A nanobody at the strand surface of an outer membrane usher protein

An aspartate sits on a strand of the target, an outer membrane usher protein from Gammaproteobacteria, offering its carboxylate to hydrogen-bond donors. An isoleucine and a proline in the same site present nonpolar surface. The binder is a nanobody, and each chain is numbered sequentially as shown. All structures here are computed, and every effect on binding is a prediction from the modelled interface rather than a measurement.

Target sequence: MLIFETVQGQSAIMNIVRSDGKNIPFAADIYDEQNNIIGNVGQGGQAFVRGIEQEGNIRITWIEEGKPVSCFAHYQQNTTSEKIAQSIILNGLRCQIQ

Starting nanobody: QVKLEESGGGLVQAGGSLRLSCAASGRTFSLPVMGWFRQTPGKERELVAAILASGGQTHYADSVKGRFTISRDNAKSTVYLQMNSLKPEDTAVYYCAATDVVTRDEYWGPGTQVTVSS

Computed backbone of the complex, before any changes:
């Protein structure tokens, strides 16, 4: 009998905006709370991520004017979230610069 | 904690190439941005290139764009700087650097000399 943990986490399309009004650069790295890279930011602040929990925090890191910059966002799935294929769509994620 | 060690420096003729390596050891999973700086005597260190952990974003100083390429092999915990079309002005001590963006700690290697003869 094969025994393994069943959790691969949920896939999502996240629509993410910076709290300071600037754009998150294309290709910024997205980390979960365990410092695993779970995706990258695409055009327009949209990102495909894998392995998310029902609720959690992400850190997004990029290089801006030669310096590392990070922001933090909280996400939460709900039962009415839209889906595209196997992914849940999460809108309105605001990422706070730290 | 985190230790960085550069290699690959040396003496090269103008127009030549060198490849620098930076091996990271210790708590390397927390280093989302790594890069290279250089310093000539009497001047402050200047950024040469930087790269994200994924390798998806890079950044270069204007003086090296088109000639230098930064890359990263996370399986080997190693960052590289390929330096082509070298000029005497590139002569400097090259330092590998990393920043932990959560703690803001900065880590530096001891440096490797690059000398470009005319």
């Amino acid at each position: 009998m094969l025994i393994f943990e069943t959790v691969q986490g949920q896939s999502a399309i996240m629509n993410i905006v910076r709290s300071d009004g600037k754009n998150i650069p294309f290709a910024a790295d997205i980390y979960d709370e365990q410092n695993n890279i779970i995706g990258n930011v695409g055009q327009g602040g949209q990102a495909f991520v894998r392995g998310i929990e029902q609720e959690g925090n992400i850190r997004i890191t990029w290089i801006e004017e030669g310096k590392p910059v990070s922001c933090f966002a909280h996400y939460q799935q709900n039962t009415t979230s839209e889906k595209i294929a196997q992914s849940i769509i999460l809108n309105g994620l605001r990422c706070q610069i730290q | 904690q985190v230790k960085l060690e550069e290699s690959g420096g040396g003496l090269v003729q103008a127009g030549g190439s060198l490849r620098l390596s930076c091996a990271a050891s210790g708590r390397t999973f927390s280093l989302p941005v790594m890069g290279w700086f250089r310093q000539t005597p009497g001047k402050e260190r200047e950024l040469v290139a930087a790269i994200l952990a994924s390798g998806g974003q890079t950044h270069y100083a204007d003086s090296v764009k088109g000639r230098f390429t930064i890359s990263r092999d996370n399986a080997k915990s190693t960052v590289y700087l390929q330096m082509n079309s070298l000029k005497p002005e590139d002569t400097a001590v090259y330092y590998c650097a990393a920043t932990d963006v959560v703690t803001r700690d900065e880590y530096w290697g001891p440096g490797t000399q690059v000398t470009v003869s005319s």

In the starting model, Ser54 in the binder's CDR2 loop hydrogen-bonds to target Asp29 through both backbone and side chain. Binder Leu52 lies across target Asp29, Thr61, Trp62 and Ile63, while Val33 in CDR1 and Val101 in CDR3 both meet target Pro68. This design is the first running best, and each mutant is made from the running best of the moment.

Once V33T and I51R are made, the binder is predicted to grip the target far more loosely. Binder Val33 had rested against target Ile63 and Pro68, with binder Ile51 just grazing Ile63, but the mutant cannot be placed reliably. A hydroxyl may suit that nonpolar patch poorly, or arginine may disturb the base of CDR2.

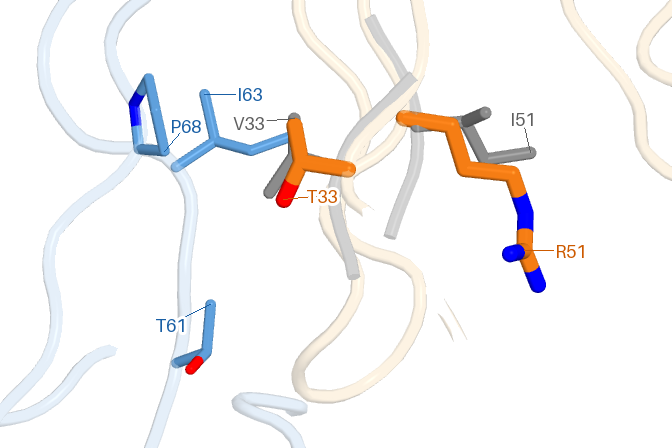
V33T and I51R, overlaid on the earlier pose near target Thr61, Ile63 and Pro68, with old side chains gray, new ones orange and target residues blue. Here and below, any dashes link polar atoms that lie close in one sampled model; the text counts only contacts that most of the models share.

According to the prediction, S30Q and T99D make the binder better at holding the target. Binder position 30 has no persistent contact before or after, and Asp99 leans on target Pro68 as the threonine did. The contacts do not explain the gain. Both substitutions pass into the running best.

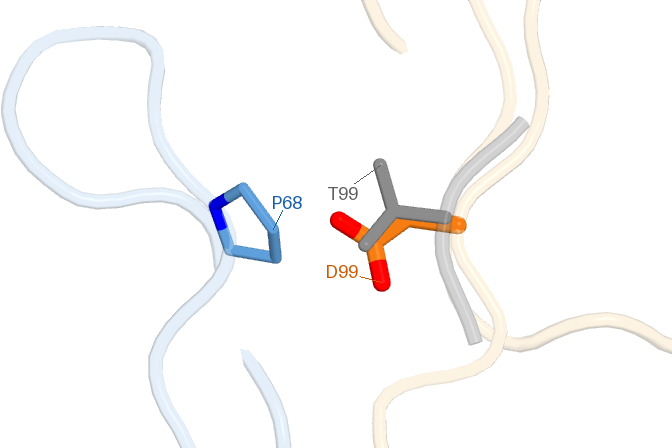
T99D beside target Pro68.

The mutant with A53G and V101R is assessed, and the computed verdict is strongly detrimental. The backbone of binder Ala53 had bonded to target Asp29, and binder Val101 had fitted against target Arg59, Thr61 and Pro68. No credible pose remains. A long, positive side chain beside the target's own arginine is a plausible cause, although the substitutions are not tested separately.

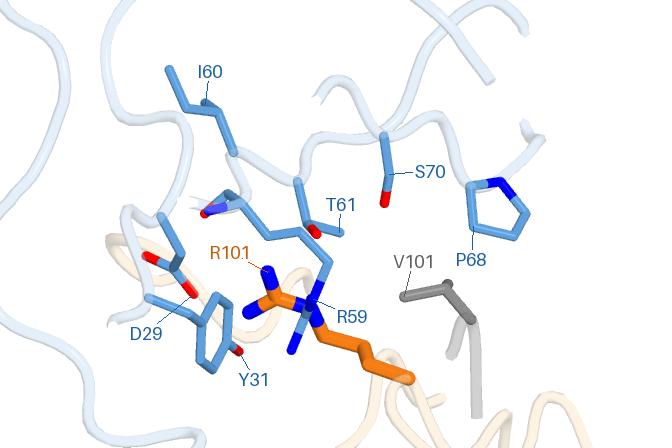
V101R, overlaid on the earlier pose among target Arg59, Thr61, Pro68 and their neighbours.

For Q30E with A53S, predicted binding is much lower. Binder position 30, previously free of lasting contact, now brushes target Asn35. Binder Ser53 only skims target Asp29, Tyr31 and Ile37, without alanine's backbone hydrogen bond to Asp29. The added hydroxyl may displace the turn, and the glutamate may add unwelcome charge near an acidic site.

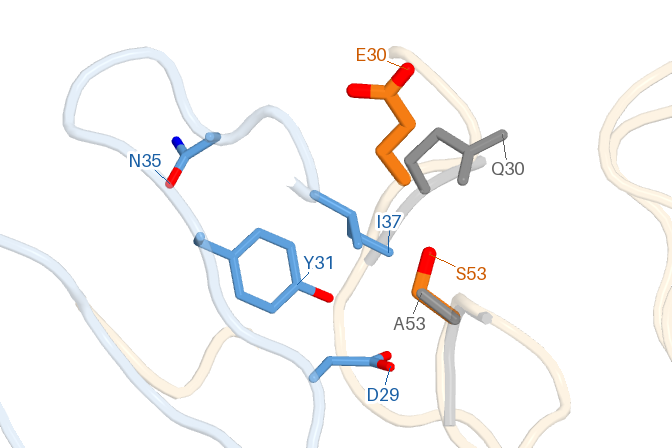
A53S and Q30E with target Asp29, Tyr31, Asn35 and Ile37.

Assessed for binding, the mutant with P32S and S54G is expected to bind much less strongly than the running best. Binder Ser32 gives up proline's light contact with target Tyr31, Arg59 and Thr61. Binder Leu31 settles against target Tyr31 and Asn35, while binder Val102 leaves target Arg59. Glycine at 54 keeps the backbone bond to target Asp29 but has no hydroxyl for the side-chain bond, which is probably the more costly change.

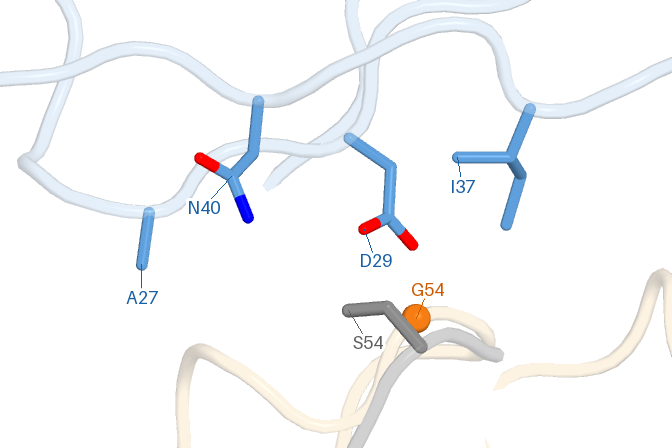
S54G with target Ala27, Asp29, Ile37 and Asn40.

When P32R and G56H are introduced, the modelled complex is weaker. Binder Gly56 had scarcely reached target Ala27, whereas histidine lies against target Asn40 and hydrogen-bonds to it. Binder Arg32 finds no stable partner, though Leu31 again meets target Tyr31 and Asn35, and Val101 also reaches that tyrosine. However, binder Ala53 loses its backbone bond to target Asp29, and binder Val102 loses target Arg59. The new contacts seem not to repay a poorer hold on the aspartate.

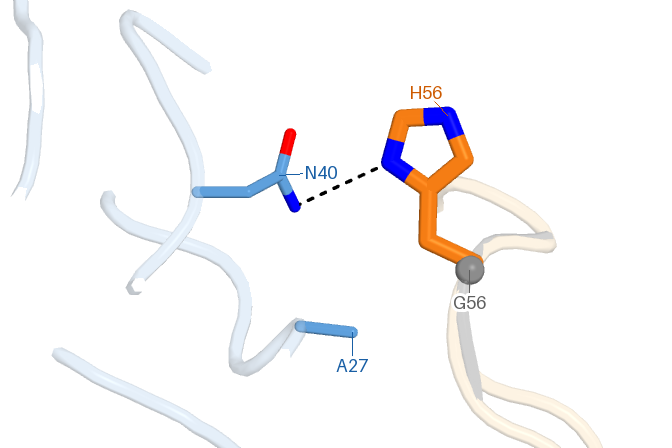
G56H with target Ala27 and Asn40.

Once V33K and S54H are made, the binder is expected to grip far more loosely than the running best does. No dependable arrangement emerges. Lysine brings charge to where valine covered target Ile63 and Pro68, and histidine puts a ring where a small hydroxyl bonded to target Asp29. Either mismatch could be enough.

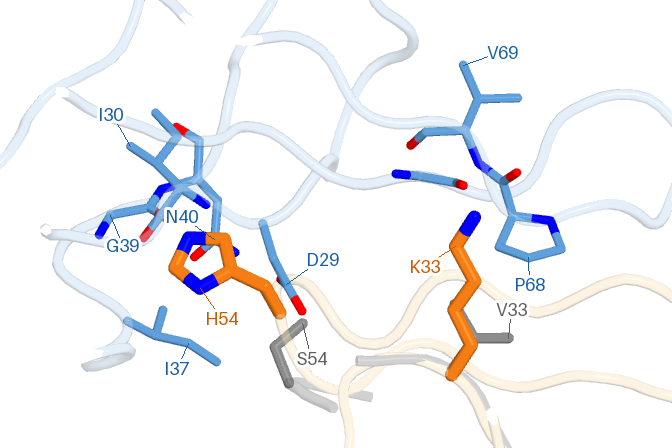
V33K and S54H, overlaid on the earlier pose near target Asp29, Asn40, Trp62 and Pro68.

According to the prediction, V33I, I51E, L52M and S54V make the binder much worse at holding the target. Binder Leu52 had spanned target Ala28, Asp29 and Thr61 through Ile63, and binder positions 33 and 51 also met that isoleucine. The mutant's placement is uncertain. Although V33I and L52M preserve nonpolar character, valine at 54 cannot make serine's side-chain bond to target Asp29, and glutamate at 51 may unsettle the loop.

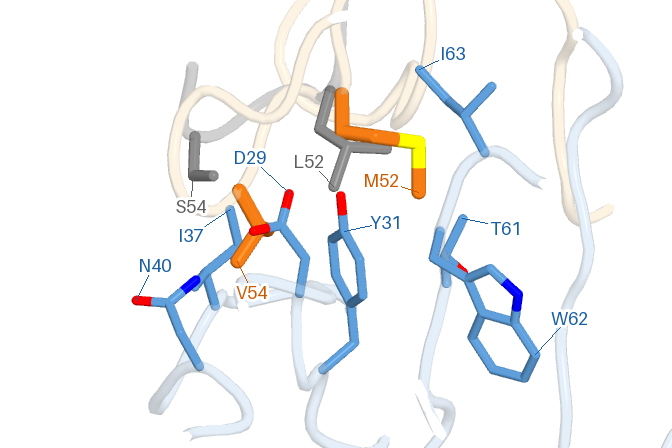
L52M and S54V, overlaid on the earlier pose near target Asp29, Asn40, Trp62 and Ile63.

The mutant with Q57Y, D99V, V101I and V102D receives a computed verdict of strongly detrimental. Binder Gln57 had lain against target Ile63 and bonded to its backbone, while the CDR3 residues together covered target Arg59, Thr61 and Pro68. No convincing complex replaces this arrangement. Tyrosine may be unable to reproduce glutamine's bonding geometry, but the CDR3 changes could matter as much.

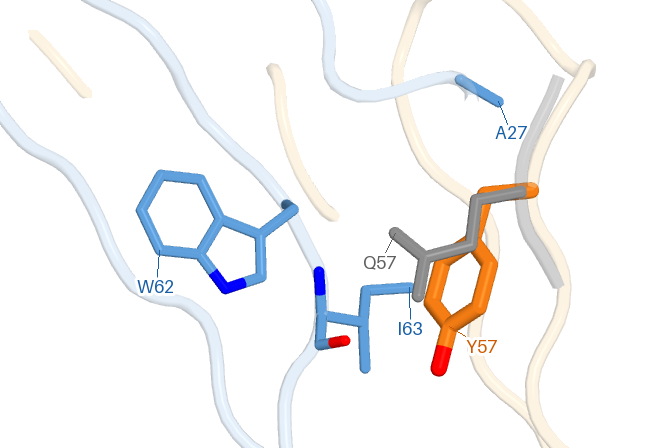
Q57Y, overlaid on the earlier pose near target Ala27, Trp62 and Ile63.

For Q57W, D99M, V101E and V102D, predicted binding is much lower. The same contacts are at stake, and again the pose is unresolved. Acidic residues at binder positions 101 and 102 might look like partners for target Arg59, but the valines there had engaged it by packing. An arginine offers a hydrocarbon stem as well as a charge, and losing that fit may add to the cost of a bulky tryptophan at 57.

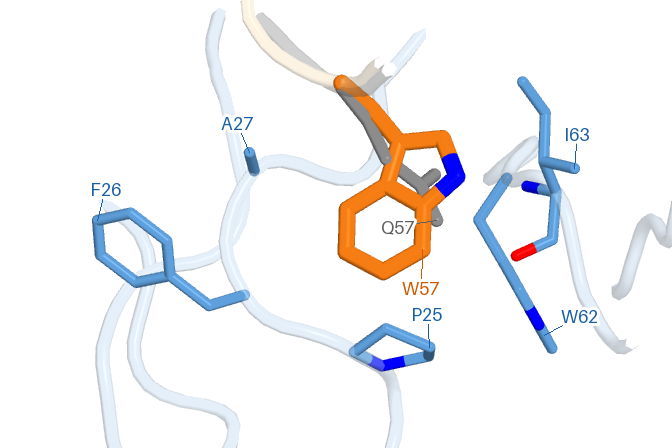
Q57W, overlaid on the earlier pose near target Pro25, Phe26, Ala27, Trp62 and Ile63.

Assessed for binding, the mutant with L52F, A53L, G56N and V101S is predicted to bind far less strongly than the running best. It has no well-defined docking position. The CDR2 residues all grow, which may crowd the turn that had fitted along target Ala27, Ala28 and Asp29. Serine at 101 meanwhile offers less nonpolar surface to target Arg59, Thr61 and Pro68.

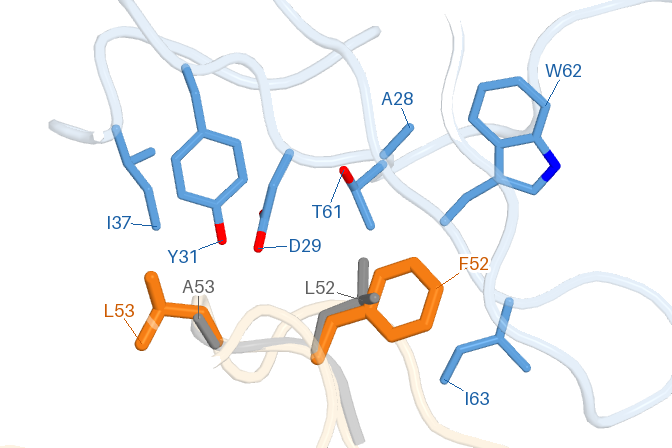
L52F and A53L, overlaid on the earlier pose near target Asp29, Tyr31, Trp62 and Ile63.

When P32I, L52Q, A53S and S54R are introduced, the computed complex is far weaker. Binder Pro32 had touched the target only lightly, but positions 52 to 54 all engaged target Asp29, and no trustworthy pose survives. Glutamine makes a packing position polar, and arginine, despite its complementary charge, is probably too long to stand in for serine.

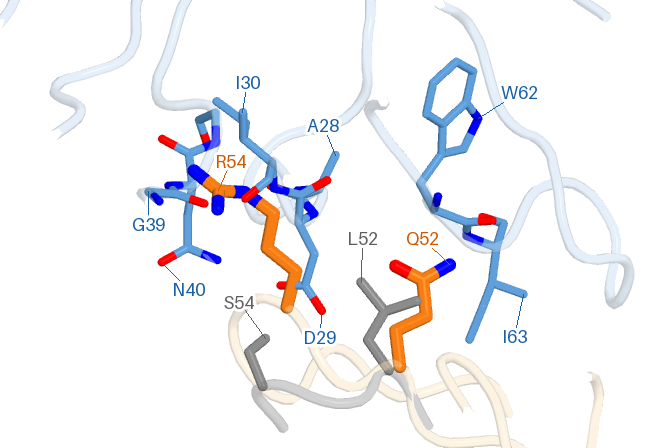
L52Q and S54R, overlaid on the earlier pose near target Asp29, Asn40, Trp62 and Ile63.

Once S54N and V101Q are made, the binder is predicted to grip far more loosely than the running best does. The model cannot settle on a placement. Asparagine can donate hydrogen bonds, but perhaps not from where serine reached target Asp29. Glutamine is longer and more polar than the valine that nestled against target Arg59, Thr61 and Pro68.

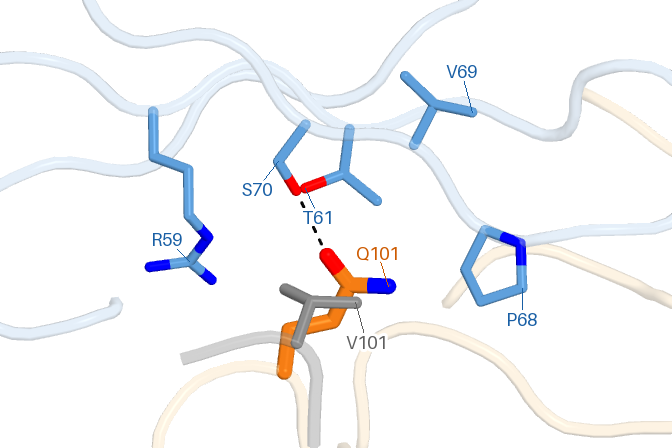
V101Q with target Arg59, Thr61, Pro68, Val69 and Ser70.

According to the prediction, P32L, V33L, L52H and V101Y make the binder much worse at holding the target. The nanobody adopts a different pose, in which its positions 32 and 52 have no lasting contacts. Binder Leu33 meets target Phe26 instead of Ile63 and Pro68. Binder Tyr101 leaves valine's site for target Glu64 and Glu65, bonding to the backbone of Glu65 and Gly66. These contacts probably reflect larger side chains that no longer fit the original site.

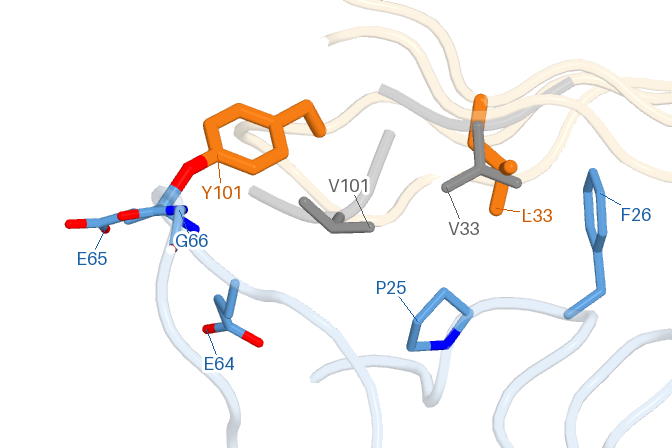
V101Y and V33L near target Phe26, Glu64, Glu65 and Gly66, with the old binder overlaid on the new pose.

The mutant with L52G and G56A is evaluated, and the computed verdict is strongly detrimental. Binder Ala56 adds only a glancing contact with target Asn40 to the one with Ala27. At binder position 52, leucine's broad coverage dwindles to faint contact with target Asp29 and Ile63. A gap in the middle of the interface is the likeliest explanation.

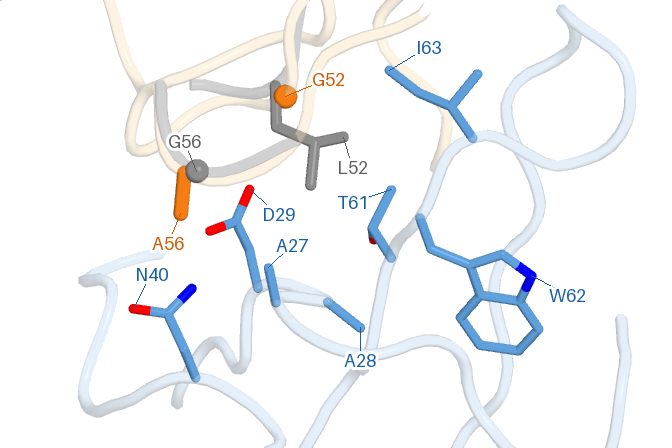
L52G and G56A with target Ala27, Asp29, Asn40, Ile63 and their neighbours.

For P32L, A53G, G56M and R104N, predicted binding is higher, and all four are carried forward. Binder Met56 reaches target Asn40, as histidine did, but this time position 53 keeps its backbone bond to target Asp29. Binder Leu32 and Asn104 make no sustained contact. Binder Gln30 gains a backbone hydrogen bond to target Tyr31, binder Leu31 meets target Tyr31 and Asn35, and binder Val102 releases target Arg59. The Leu31 contacts also appeared in losing mutants that replaced Pro32, so the benefit may lie in adding contacts while preserving the bonds to the aspartate. No single substitution can take the credit, though the tolerance of A53G here points to V101R as the earlier liability.

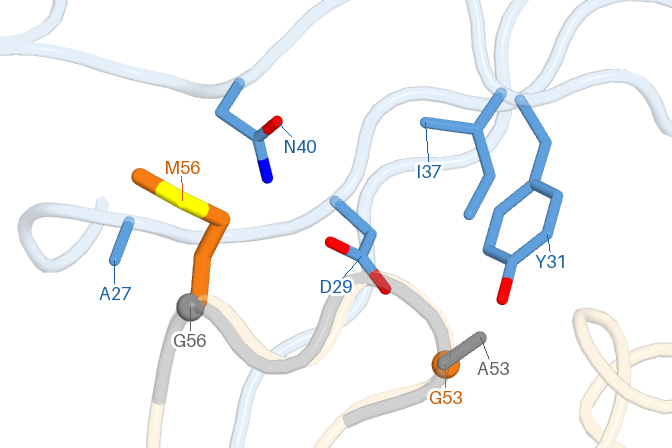
A53G and G56M with target Ala27, Asp29, Tyr31, Ile37 and Asn40.

Assessed for binding, the mutant with L52I and E106K is expected to bind more strongly than the running best, and both substitutions are kept. Binder Ile52 retains target Ala28, Asp29, Trp62 and Ile63 but lets go of Thr61, and binder Gln57 now also rests on target Trp62. Binder position 106 has no regular contact with either charge. Isoleucine's branching may seat CDR2 more snugly, though an indirect effect of the charge reversal cannot be excluded.

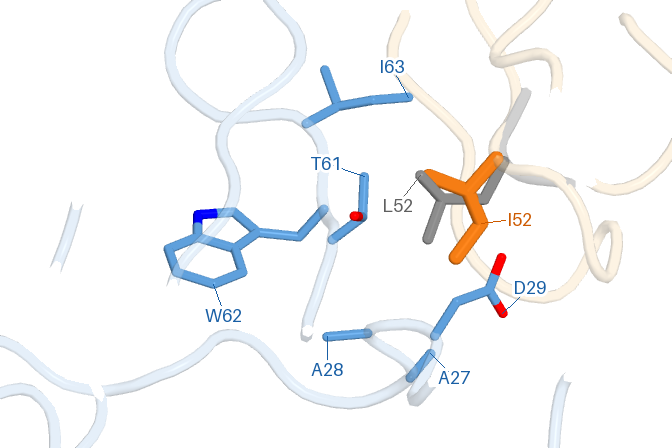
L52I with target Ala27, Ala28, Asp29, Thr61, Trp62 and Ile63.

The best design overall combines S30Q, P32L, L52I, A53G, G56M, T99D, R104N and E106K. It is predicted to bind far better than the starting nanobody, and its interface is modelled with confidence.

Final nanobody: QVKLEESGGGLVQAGGSLRLSCAASGRTFQLLVMGWFRQTPGKERELVAAIIGSGMQTHYADSVKGRFTISRDNAKSTVYLQMNSLKPEDTAVYYCAADDVVTNDKYWGPGTQVTVSS

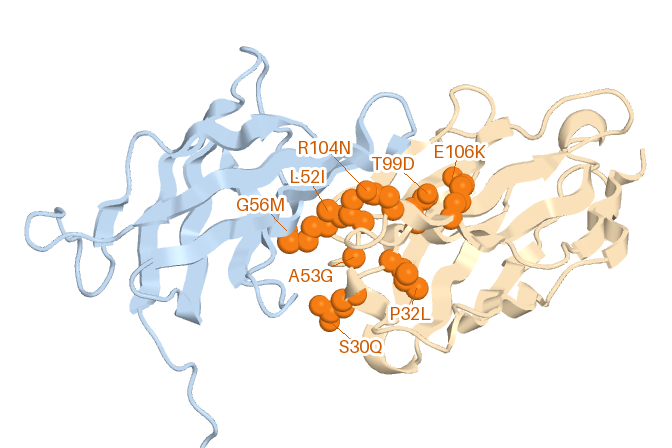
The final complex, with the target pale blue, the binder pale orange and side chains that differ from the start as orange spheres.

The predictions favor a binder whose CDR2 turn closes around target Asp29, with glycine or alanine at 53 supplying a backbone hydrogen bond and serine at 54 bonding through both backbone and hydroxyl. Binder position 52 suits a branched aliphatic side chain, isoleucine or leucine, that bridges to target Trp62 and Ile63. Around this core, the favored binder keeps Gln57 on the backbone of target Ile63, Val33 against target Ile63 and Pro68, and Val101 against target Tyr31, Arg59 and Thr61. At the edges, binder Gln30 and Leu31 engage target Tyr31, Met56 covers target Asn40, Asp99 meets target Pro68, and Leu47 and His59 lie against target Gly66.

The predictions disfavor stripping the side chain from binder position 52, replacing Ser54, enlarging position 53, placing aromatic rings at 57, and putting charged, polar or bulky residues at 33 or 101. Because the substitutions came in groups, these preferences are inferences. Taken together, they favor new contacts at the rim that leave the aspartate's hydrogen bonds and the neighbouring nonpolar packing intact.